Target, a bacterial DUF86 domain-containing protein: MKDRYIFIAAALESIELIQSYIEGYDLTGFLADRKTQDAVIRNLEIIGQALKDFGIETLLAEQPNMPWREIAGMRNVLAHEYLGVDSVMVWETVQTHLDTLQQALETIMEQPNL

Starting binder, a nanobody of 123 residues: QVQLQESGGGLVQAGGSLRLSCTTSGLTEFILLTSWFRQAPGEEREFVGAIRQRSGSTDYADSVKGRFTISRDNAKNTFYLQMNSLKTEDTAVYYCAAALVYGSRNEKYYDYWGQGTQVTVSS

In silico complex, binder last:
Amino acid sequence: MKDRYIFIAAALESIELIQSYIEGYDLTGFLADRKTQDAVIRNLEIIGQALKDFGIETLLAEQPNMPWREIAGMRNVLAHEYLGVDSVMVWETVQTHLDTLQQALETIMEQPNL
Amino acid sequence: QVQLQESGGGLVQAGGSLRLSCTTSGLTEFILLTSWFRQAPGEEREFVGAIRQRSGSTDYADSVKGRFTISRDNAKNTFYLQMNSLKTEDTAVYYCAAALVYGSRNEKYYDYWGQGTQVTVSS
Repeated sequence: MKDRYIFIAAALESIELIQSYIEGYDLTGFLADRKTQDAVIRNLEIIGQALKDFGIETLLAEQPNMPWREIAGMRNVLAHEYLGVDSVMVWETVQTHLDTLQQALETIMEQPNL
Repeated sequence: QVQLQESGGGLVQAGGSLRLSCTTSGLTEFILLTSWFRQAPGEEREFVGAIRQRSGSTDYADSVKGRFTISRDNAKNTFYLQMNSLKTEDTAVYYCAAALVYGSRNEKYYDYWGQGTQVTVSS
């Protein structure tokens, strides 16, 4: 149980990387920067896999009002959309979920006896 | 989890108009994309149109472009499909759907679906 927290830490690190990469951007700036788009997509995939490795049922038990299954499934969605990834949807995913996800994961990290 | 409920279906003559509603509840703050799909008897379900939650931008299938309009009322957690200049080939069960993390025209990305509402266009 306790060693599973490396997956929460990995997800939090990727969230912080995304936040750093897009600092100062609006949608127009993000759409013009393919390198940043690729870096954000990679980190979203890492987040999805880390949540799966931690355990979706545990996340649901701890924070039931989060779309954990959908967030975790993002890795498969993004990996299979390699040629057709819609960067507007990537931006919307980040803007809609990232801050709330960060807060939920930080709360879980503060409860090490899961 | 998100719940969706369609309403407003019915019988209408060709050339007429109809407005469908889809009310959402649950984890609605996480919705990125809401869409309408339709399925005629014996056919595969097909994309009709979508609206992005944050920007409000819309996308439509070529078969309905210029005749159908999607709009939303965030205060009511409801989005609409205004169908004008209806044709008999628009006859189908219409479904609303929501995607929370990524979405496109492909139905596989929609995590939550309504039960469907019948639209019948008579000649």

The site combined helical surfaces of the target with adjoining loops. The binder's CDR1 lay across target N65 to P67 and M89 to T100, CDR2 reached D86 to Q95, and CDR3 covered ground around E70, V77 and E81. Numbering is sequential along each chain, without an antibody scheme. Every structure and binding outcome here was computed, and none was measured.

## Mutant 1: positions 29 and 30

The substitutions were E to R at position 29 and F to P at position 30. Binder E29 had grazed target T96, while F30 rested on M66, P67, H97 and T100. The model expected binding to fall sharply. No reliable pose emerged, so the damage could not be traced to either change.

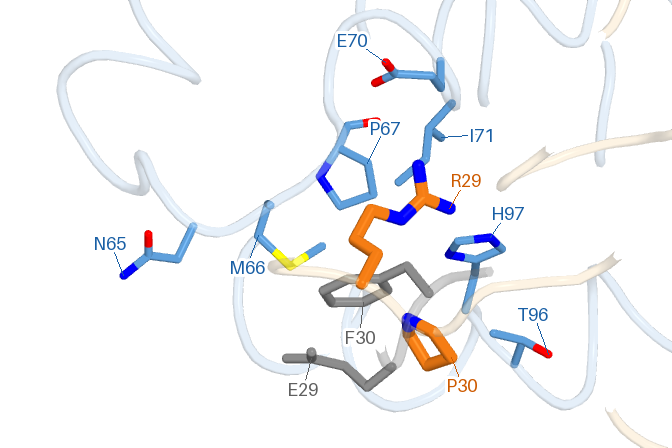
F30P and E29R overlaid on the earlier pose near target M66, P67 and H97, with old side chains gray, new ones orange and target residues blue. The close-ups each come from a single predicted structure, whose polar contacts are dashed; the text follows the consensus of the predictions, so the two can differ.

## Mutant 2: positions 101 and 112

This mutant combined V to L at position 101 with Y to K at position 112. V101 had touched target E70, I71 and H97, and Y112 had hydrogen-bonded to E70. It was predicted to bind more weakly than the current lead, still the starting design. L101 traded H97 for M74, and K112 formed a salt bridge with E70, so pairing charges was evidently no guarantee of improvement.

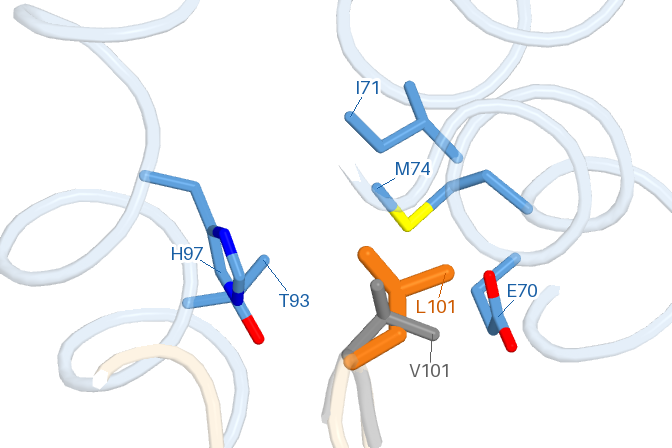
V101L beside target E70, I71, M74 and H97.

## Mutant 3: position 112

Y to F at position 112 removed the hydroxyl from a residue that had both leaned on and hydrogen-bonded to target E70. Affinity was expected to remain intact, and the lead stood. F112 kept the packing without the bond, suggesting that the hydroxyl added little.

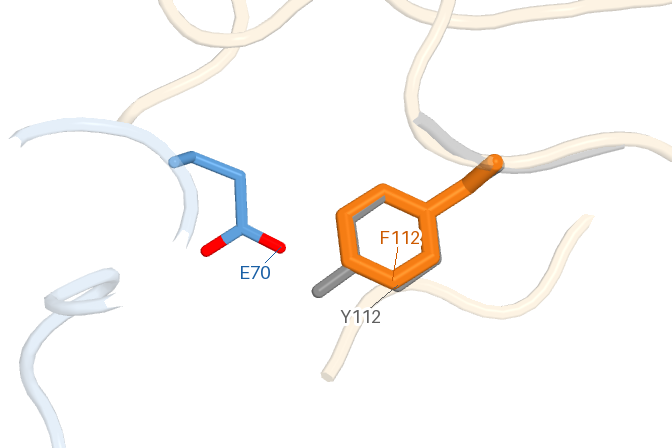
Y112F beside target E70.

## Mutant 4: positions 53 and 102

The substitutions were Q to S at position 53, which had no steady contact, and Y to F at position 102, which had touched target V77, E81, D86 and M89 and hydrogen-bonded to the D86 backbone. The modelled grip tightened, and this mutant became the current lead.

F102 settled among target M74, V77, L78, V85, M89, V90 and T93, its backbone hydrogen-bonding to T93, while binder K108 gained a salt bridge with E81. Burying a hydroxyl is costly, so its removal plausibly let the ring enter this hydrophobic pocket. S53 still made no steady contact, but an indirect contribution could not be excluded.

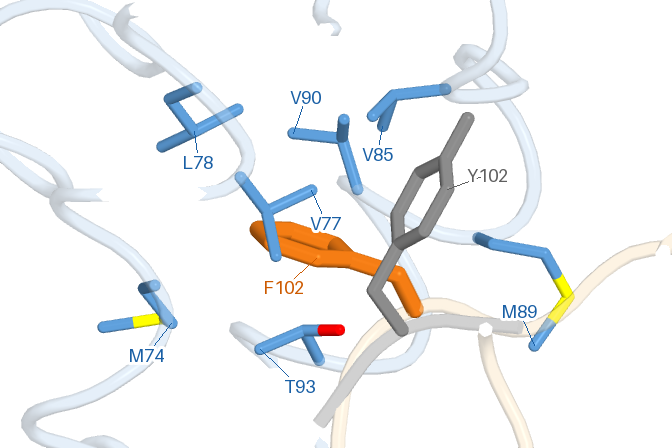
Y102F among target M74, V77, L78, V85 and V90.

## Mutant 5: position 52

R to L at position 52 replaced an arginine that lay against target V88 and M89. The prediction was better binding, and the mutant took over as lead. L52 touched only M89. The arginine's original salt bridge with D86 was already absent in the preceding lead, so leucine may have removed an unpartnered charge from a nonpolar patch.

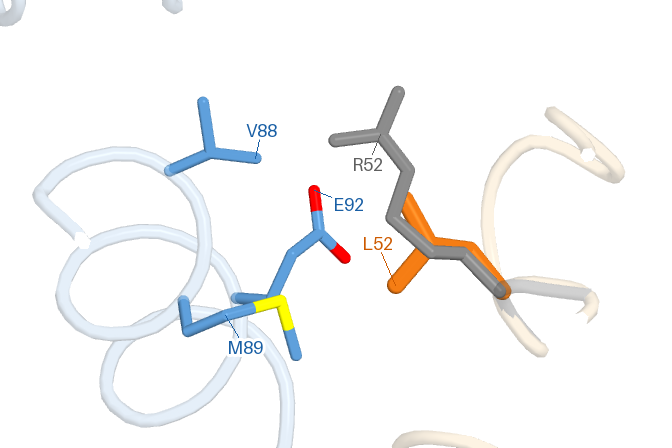
R52L near target V88, M89 and E92.

## Mutant 6: position 109

Y to M at position 109 altered a residue that touched target V77 and hydrogen-bonded to E81. The model expected binding to hold, and the lead was unchanged. M109 stayed on V77 and binder F102 reached L44, but both the hydrogen bond and the K108 salt bridge to E81 disappeared. Those polar links seemed dispensable.

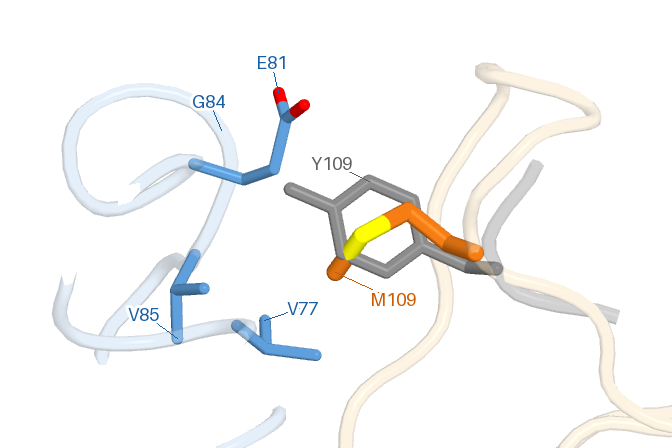
Y109M near target V77 and E81.

## Mutant 7: positions 27 and 103

This mutant paired L to R at position 27 with G to A at position 103. L27 had covered target N65, M66 and P67, while G103 brushed M89. It was predicted to be a far weaker binder than the current lead. R27 retained only N65, and binder I/L-position 32 and F102 both lost contacts with T93. Arginine may have suited the loop poorly, or the added methyl may have strained CDR3.

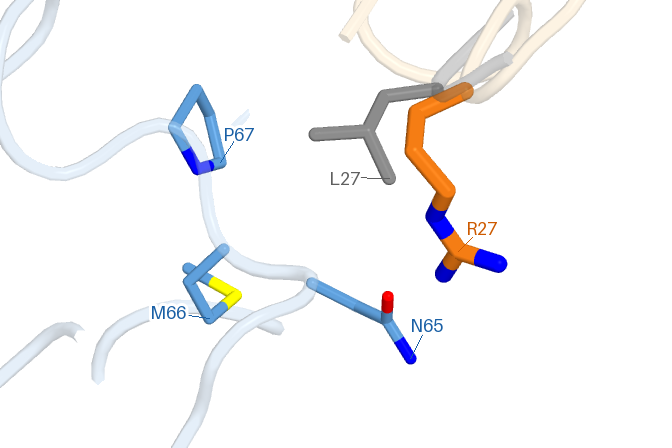
L27R against target N65, M66 and P67.

## Mutant 8: position 54

R to L at position 54 replaced a residue that formed a salt bridge with target E92 and touched Q95. The substitution was expected to lower affinity. L54 touched both residues but could not pair with the carboxylate, the likely cost. Unlike the arginine at position 52, this one still had a charged partner.

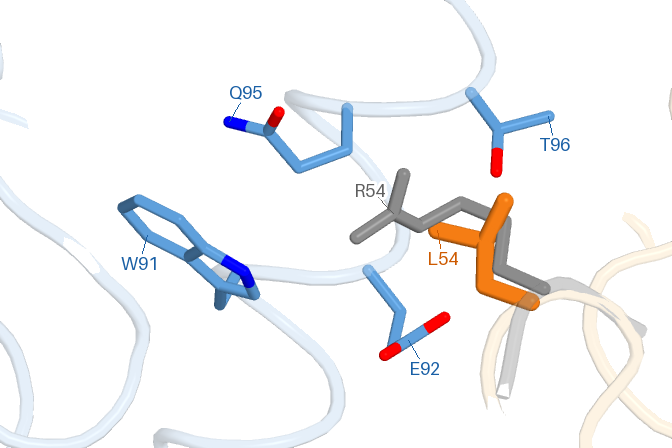
R54L beside target E92 and Q95.

## Mutant 9: position 102

F to L at position 102 changed the residue nestled among target M74, V77, L78, V85, V90 and T93. The modelled grip was about as tight as before, and the lead kept its phenylalanine. L102 preserved contact with M74, V77, L78 and V90, along with the backbone bond to T93. The pocket apparently needed hydrophobic bulk more than aromaticity.

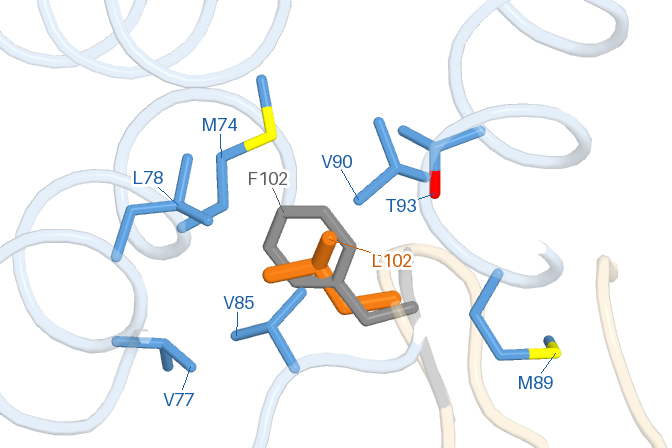
F102L among target M74, V77, L78 and V90.

## Mutant 10: positions 32 and 109

The substitutions were L to I at position 32, which had touched target M89, E92, T93 and T96, and Y to M at position 109, which had engaged V77 and E81. The computed verdict was an improvement, and both entered the current lead.

I32 kept all its neighbours except M89, and M109 lay on V77 and E81. Since M109 alone had been neutral, the gain probably came from I32 or from the pairing. The contacts did not reveal why.

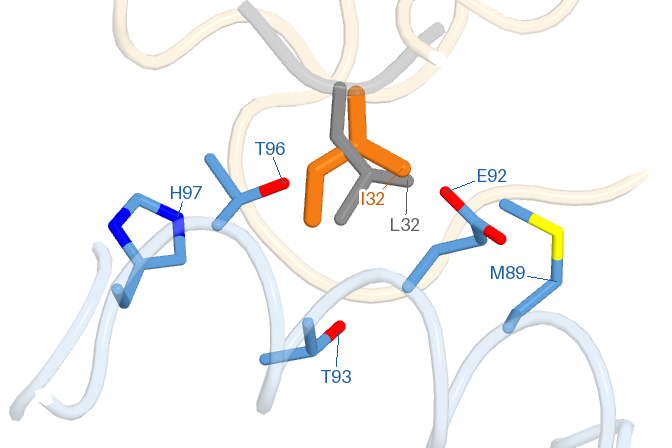
L32I beside target M89, E92, T93 and T96.

## Mutant 11: positions 30 and 33

F to I at position 30 accompanied L to Y at position 33. F30 had spanned target M66, P67, H97 and T100, and L33 had touched M89. The model expected binding to drop steeply. Y33 stayed on M89, but I30 reached only H97. Binder L27 also left the target loop and R54 lost its salt bridge, suggesting a wider shift in the pose.

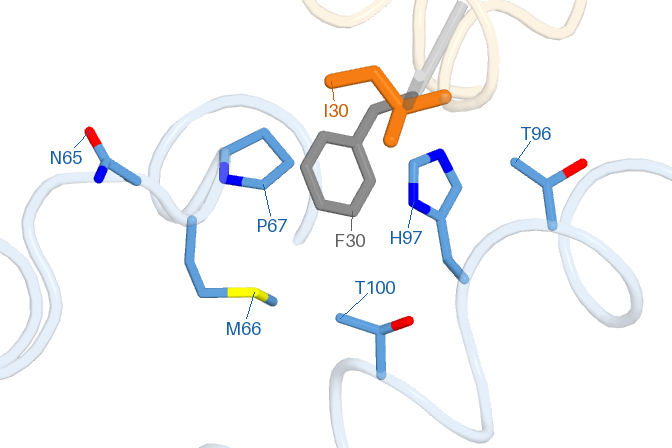
F30I near target M66, P67, H97 and T100.

## Mutant 12: positions 32 and 101

This mutant carried I to L at position 32 and V to L at position 101. I32 had touched target E92, T93 and T96, and V101 had touched E70, M74 and T93. It was predicted to be weaker than the current lead. L32 regained M89, while L101 exchanged T93 for H97. The loss fitted a preference for I32, though L101 had now appeared in two setbacks.

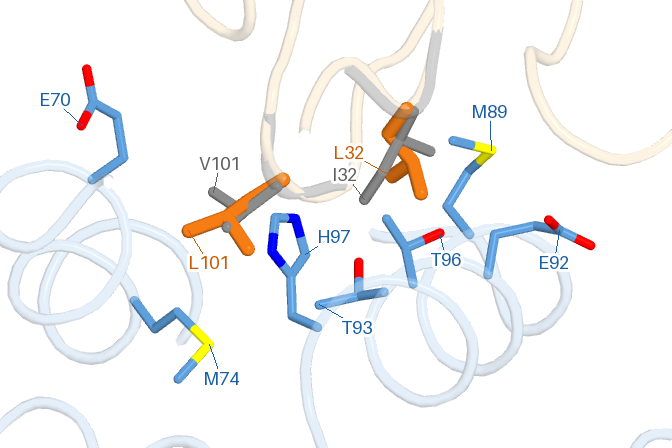
I32L and V101L near target E70, M74, T93 and H97.

## Mutant 13: position 30

F to N at position 30 replaced the ring lying on target M66, P67, H97 and T100. Affinity was expected to decline greatly. N30 hydrogen-bonded to the N65 backbone, and through its own backbone to H97, but lost M66 and T100. This lone substitution suggested that new hydrogen bonds could not replace the ring's broad packing.

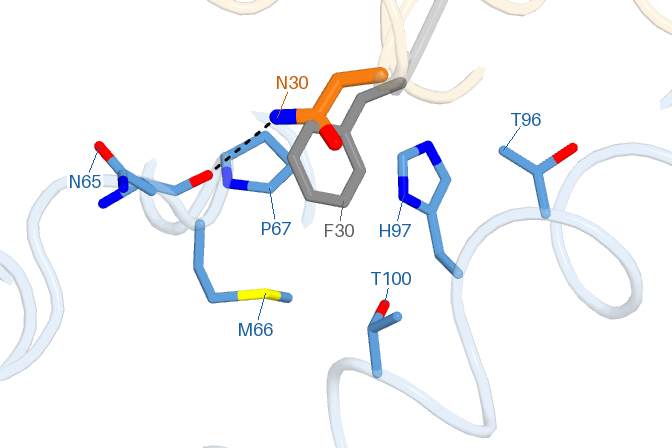
F30N near target N65, M66, P67 and H97.

## Mutant 14: positions 30 and 103

The substitutions were F to I at position 30, again removing the ring from target M66, P67, H97 and T100, and G to Y at position 103, which had skimmed M89. The modelled grip was far looser than the lead's. No dependable pose was found, and either the missing ring or new bulk in CDR3 could have been responsible.

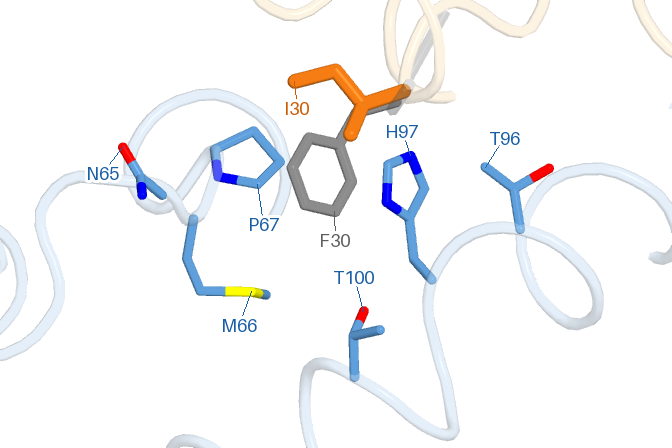
F30I with target M66, P67, H97 and T100.

## Mutant 15: positions 27 and 30

L to V at position 27 joined F to N at position 30. L27 had touched target N65 and P67, next to F30 on M66, P67, H97 and T100. The prediction was much worse binding. V27 lost P67, and N30 behaved as it had alone, which was probably enough to explain the decline.

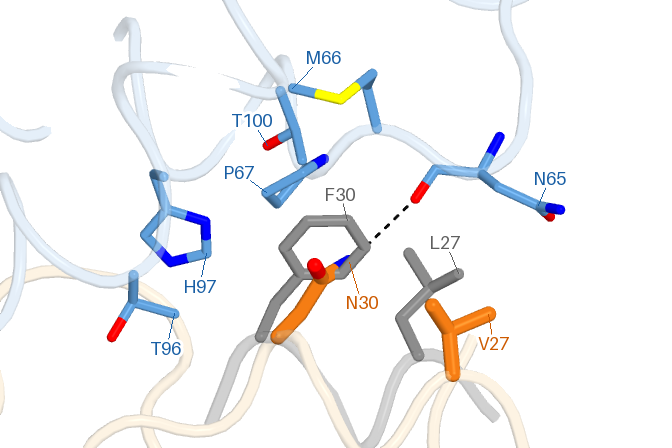
F30N and L27V near target N65, M66 and P67.

## Mutant 16: position 102

V replaced F at position 102, whose ring had occupied the target pocket lined by L44, M74, V77, L78, V85, M89, V90 and T93. The model expected binding to fall. V102 kept the backbone bond to T93 but packed only against V77 and L78. Valine seemed too short for a pocket that leucine had filled adequately.

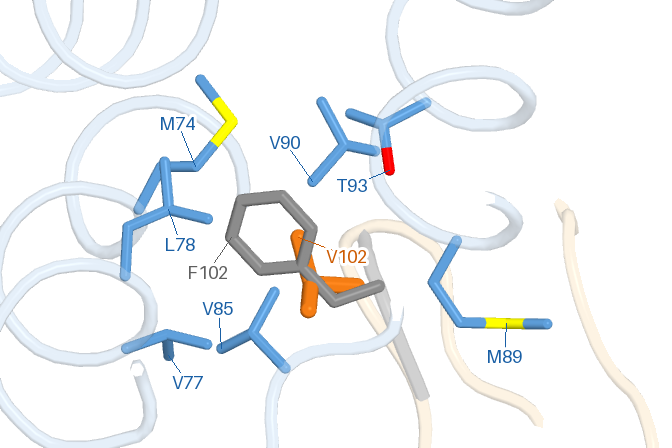
F102V among target M74, V77, L78 and V90.

## Mutant 17: position 111

D to N at position 111 neutralized a carboxylate lying close to the like charge of target E70. The mutant was predicted to be neither stronger nor weaker, and the lead stood. N111 still touched E70, so the repulsion had probably been small, perhaps screened by water.

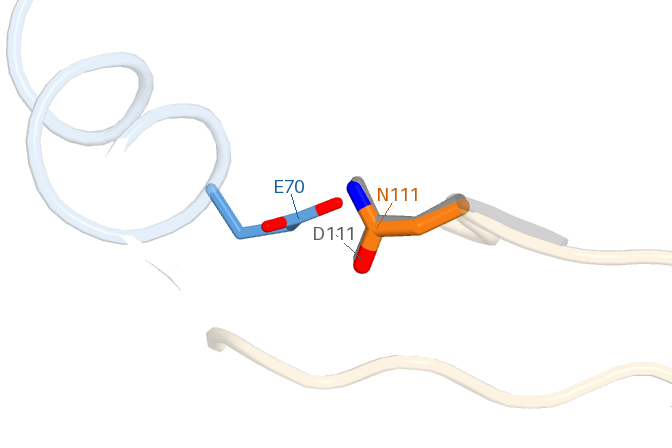
D111N beside target E70.

## Mutant 18: positions 30 and 100

This mutant combined F to Y at position 30 with L to I at position 100. F30 had covered target M66, P67, H97 and T100, while L100 touched P67 and E70 and made a backbone bond to H97. Affinity was expected to be preserved, leaving the lead in place. Both replacements kept those contacts, and Y30 added hydrogen bonds to H97 and the N65 backbone. Retaining the ring appeared to be what mattered.

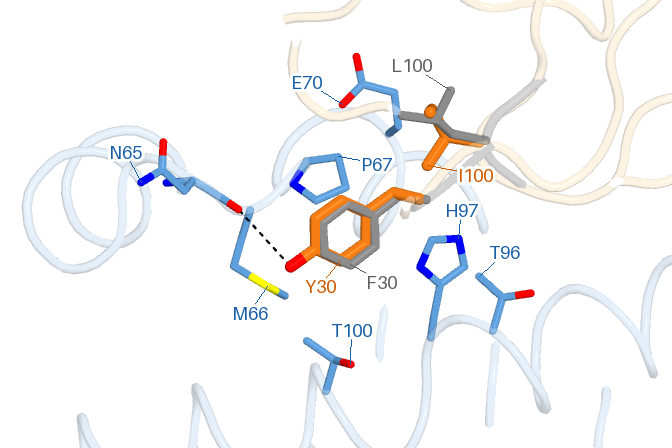
F30Y and L100I near target N65, P67, E70 and H97.

## Mutant 19: positions 33 and 100

The substitutions were L to D at position 33, which had touched target M89, and L to F at position 100, which had engaged P67, E70 and H97. The modelled grip was looser than the current lead's. Both new residues kept their partners, although binder L27 lost P67. A charge against methionine or crowding by the larger ring might explain the loss.

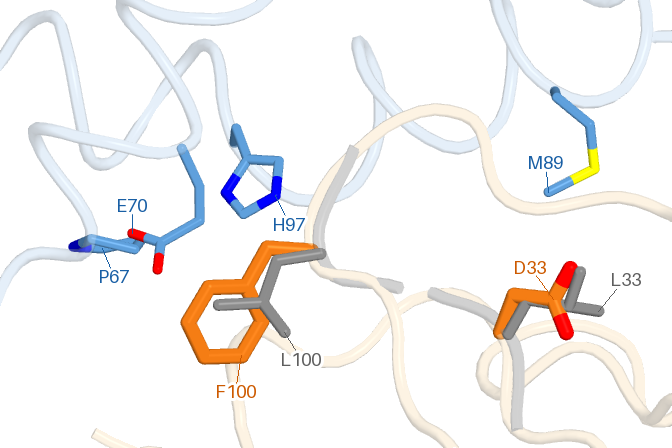
L100F and L33D near target P67, E70, M89 and H97.

## The resulting design

The best design was mutant 10, carrying I32, L52, S53, F102 and M109. It was predicted to bind far better than the start, with a confidently modelled interface.

Final sequence: QVQLQESGGGLVQAGGSLRLSCTTSGLTEFIILTSWFRQAPGEEREFVGAILSRSGSTDYADSVKGRFTISRDNAKNTFYLQMNSLKTEDTAVYYCAAALVFGSRNEKMYDYWGQGTQVTVSS

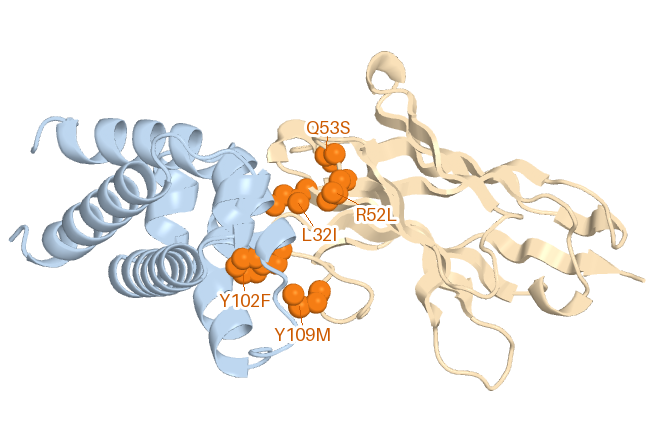
The final complex, with the target pale blue, the binder pale orange and side chains differing from the start as orange spheres.

The predictions favored two main anchors. Binder position 30 needed an aromatic ring across target M66, P67, H97 and T100, and every mutant without one fared far worse. Position 102 needed a sizeable nonpolar side chain, F or L, in the pocket around target M74, V77, L78 and V90.

Around these anchors, the predictions favored I32 on the target helix, L52 against M89 and R54 paired with E92. Positions 109, 111 and 112 tolerated the loss of a hydrogen bond or charge. The clearest things to avoid were shrinking position 30, shortening position 102 to valine and removing the arginine at 54. Keeping L27, L33, V101 and G103 also looked prudent, although their replacements were tested only alongside other substitutions.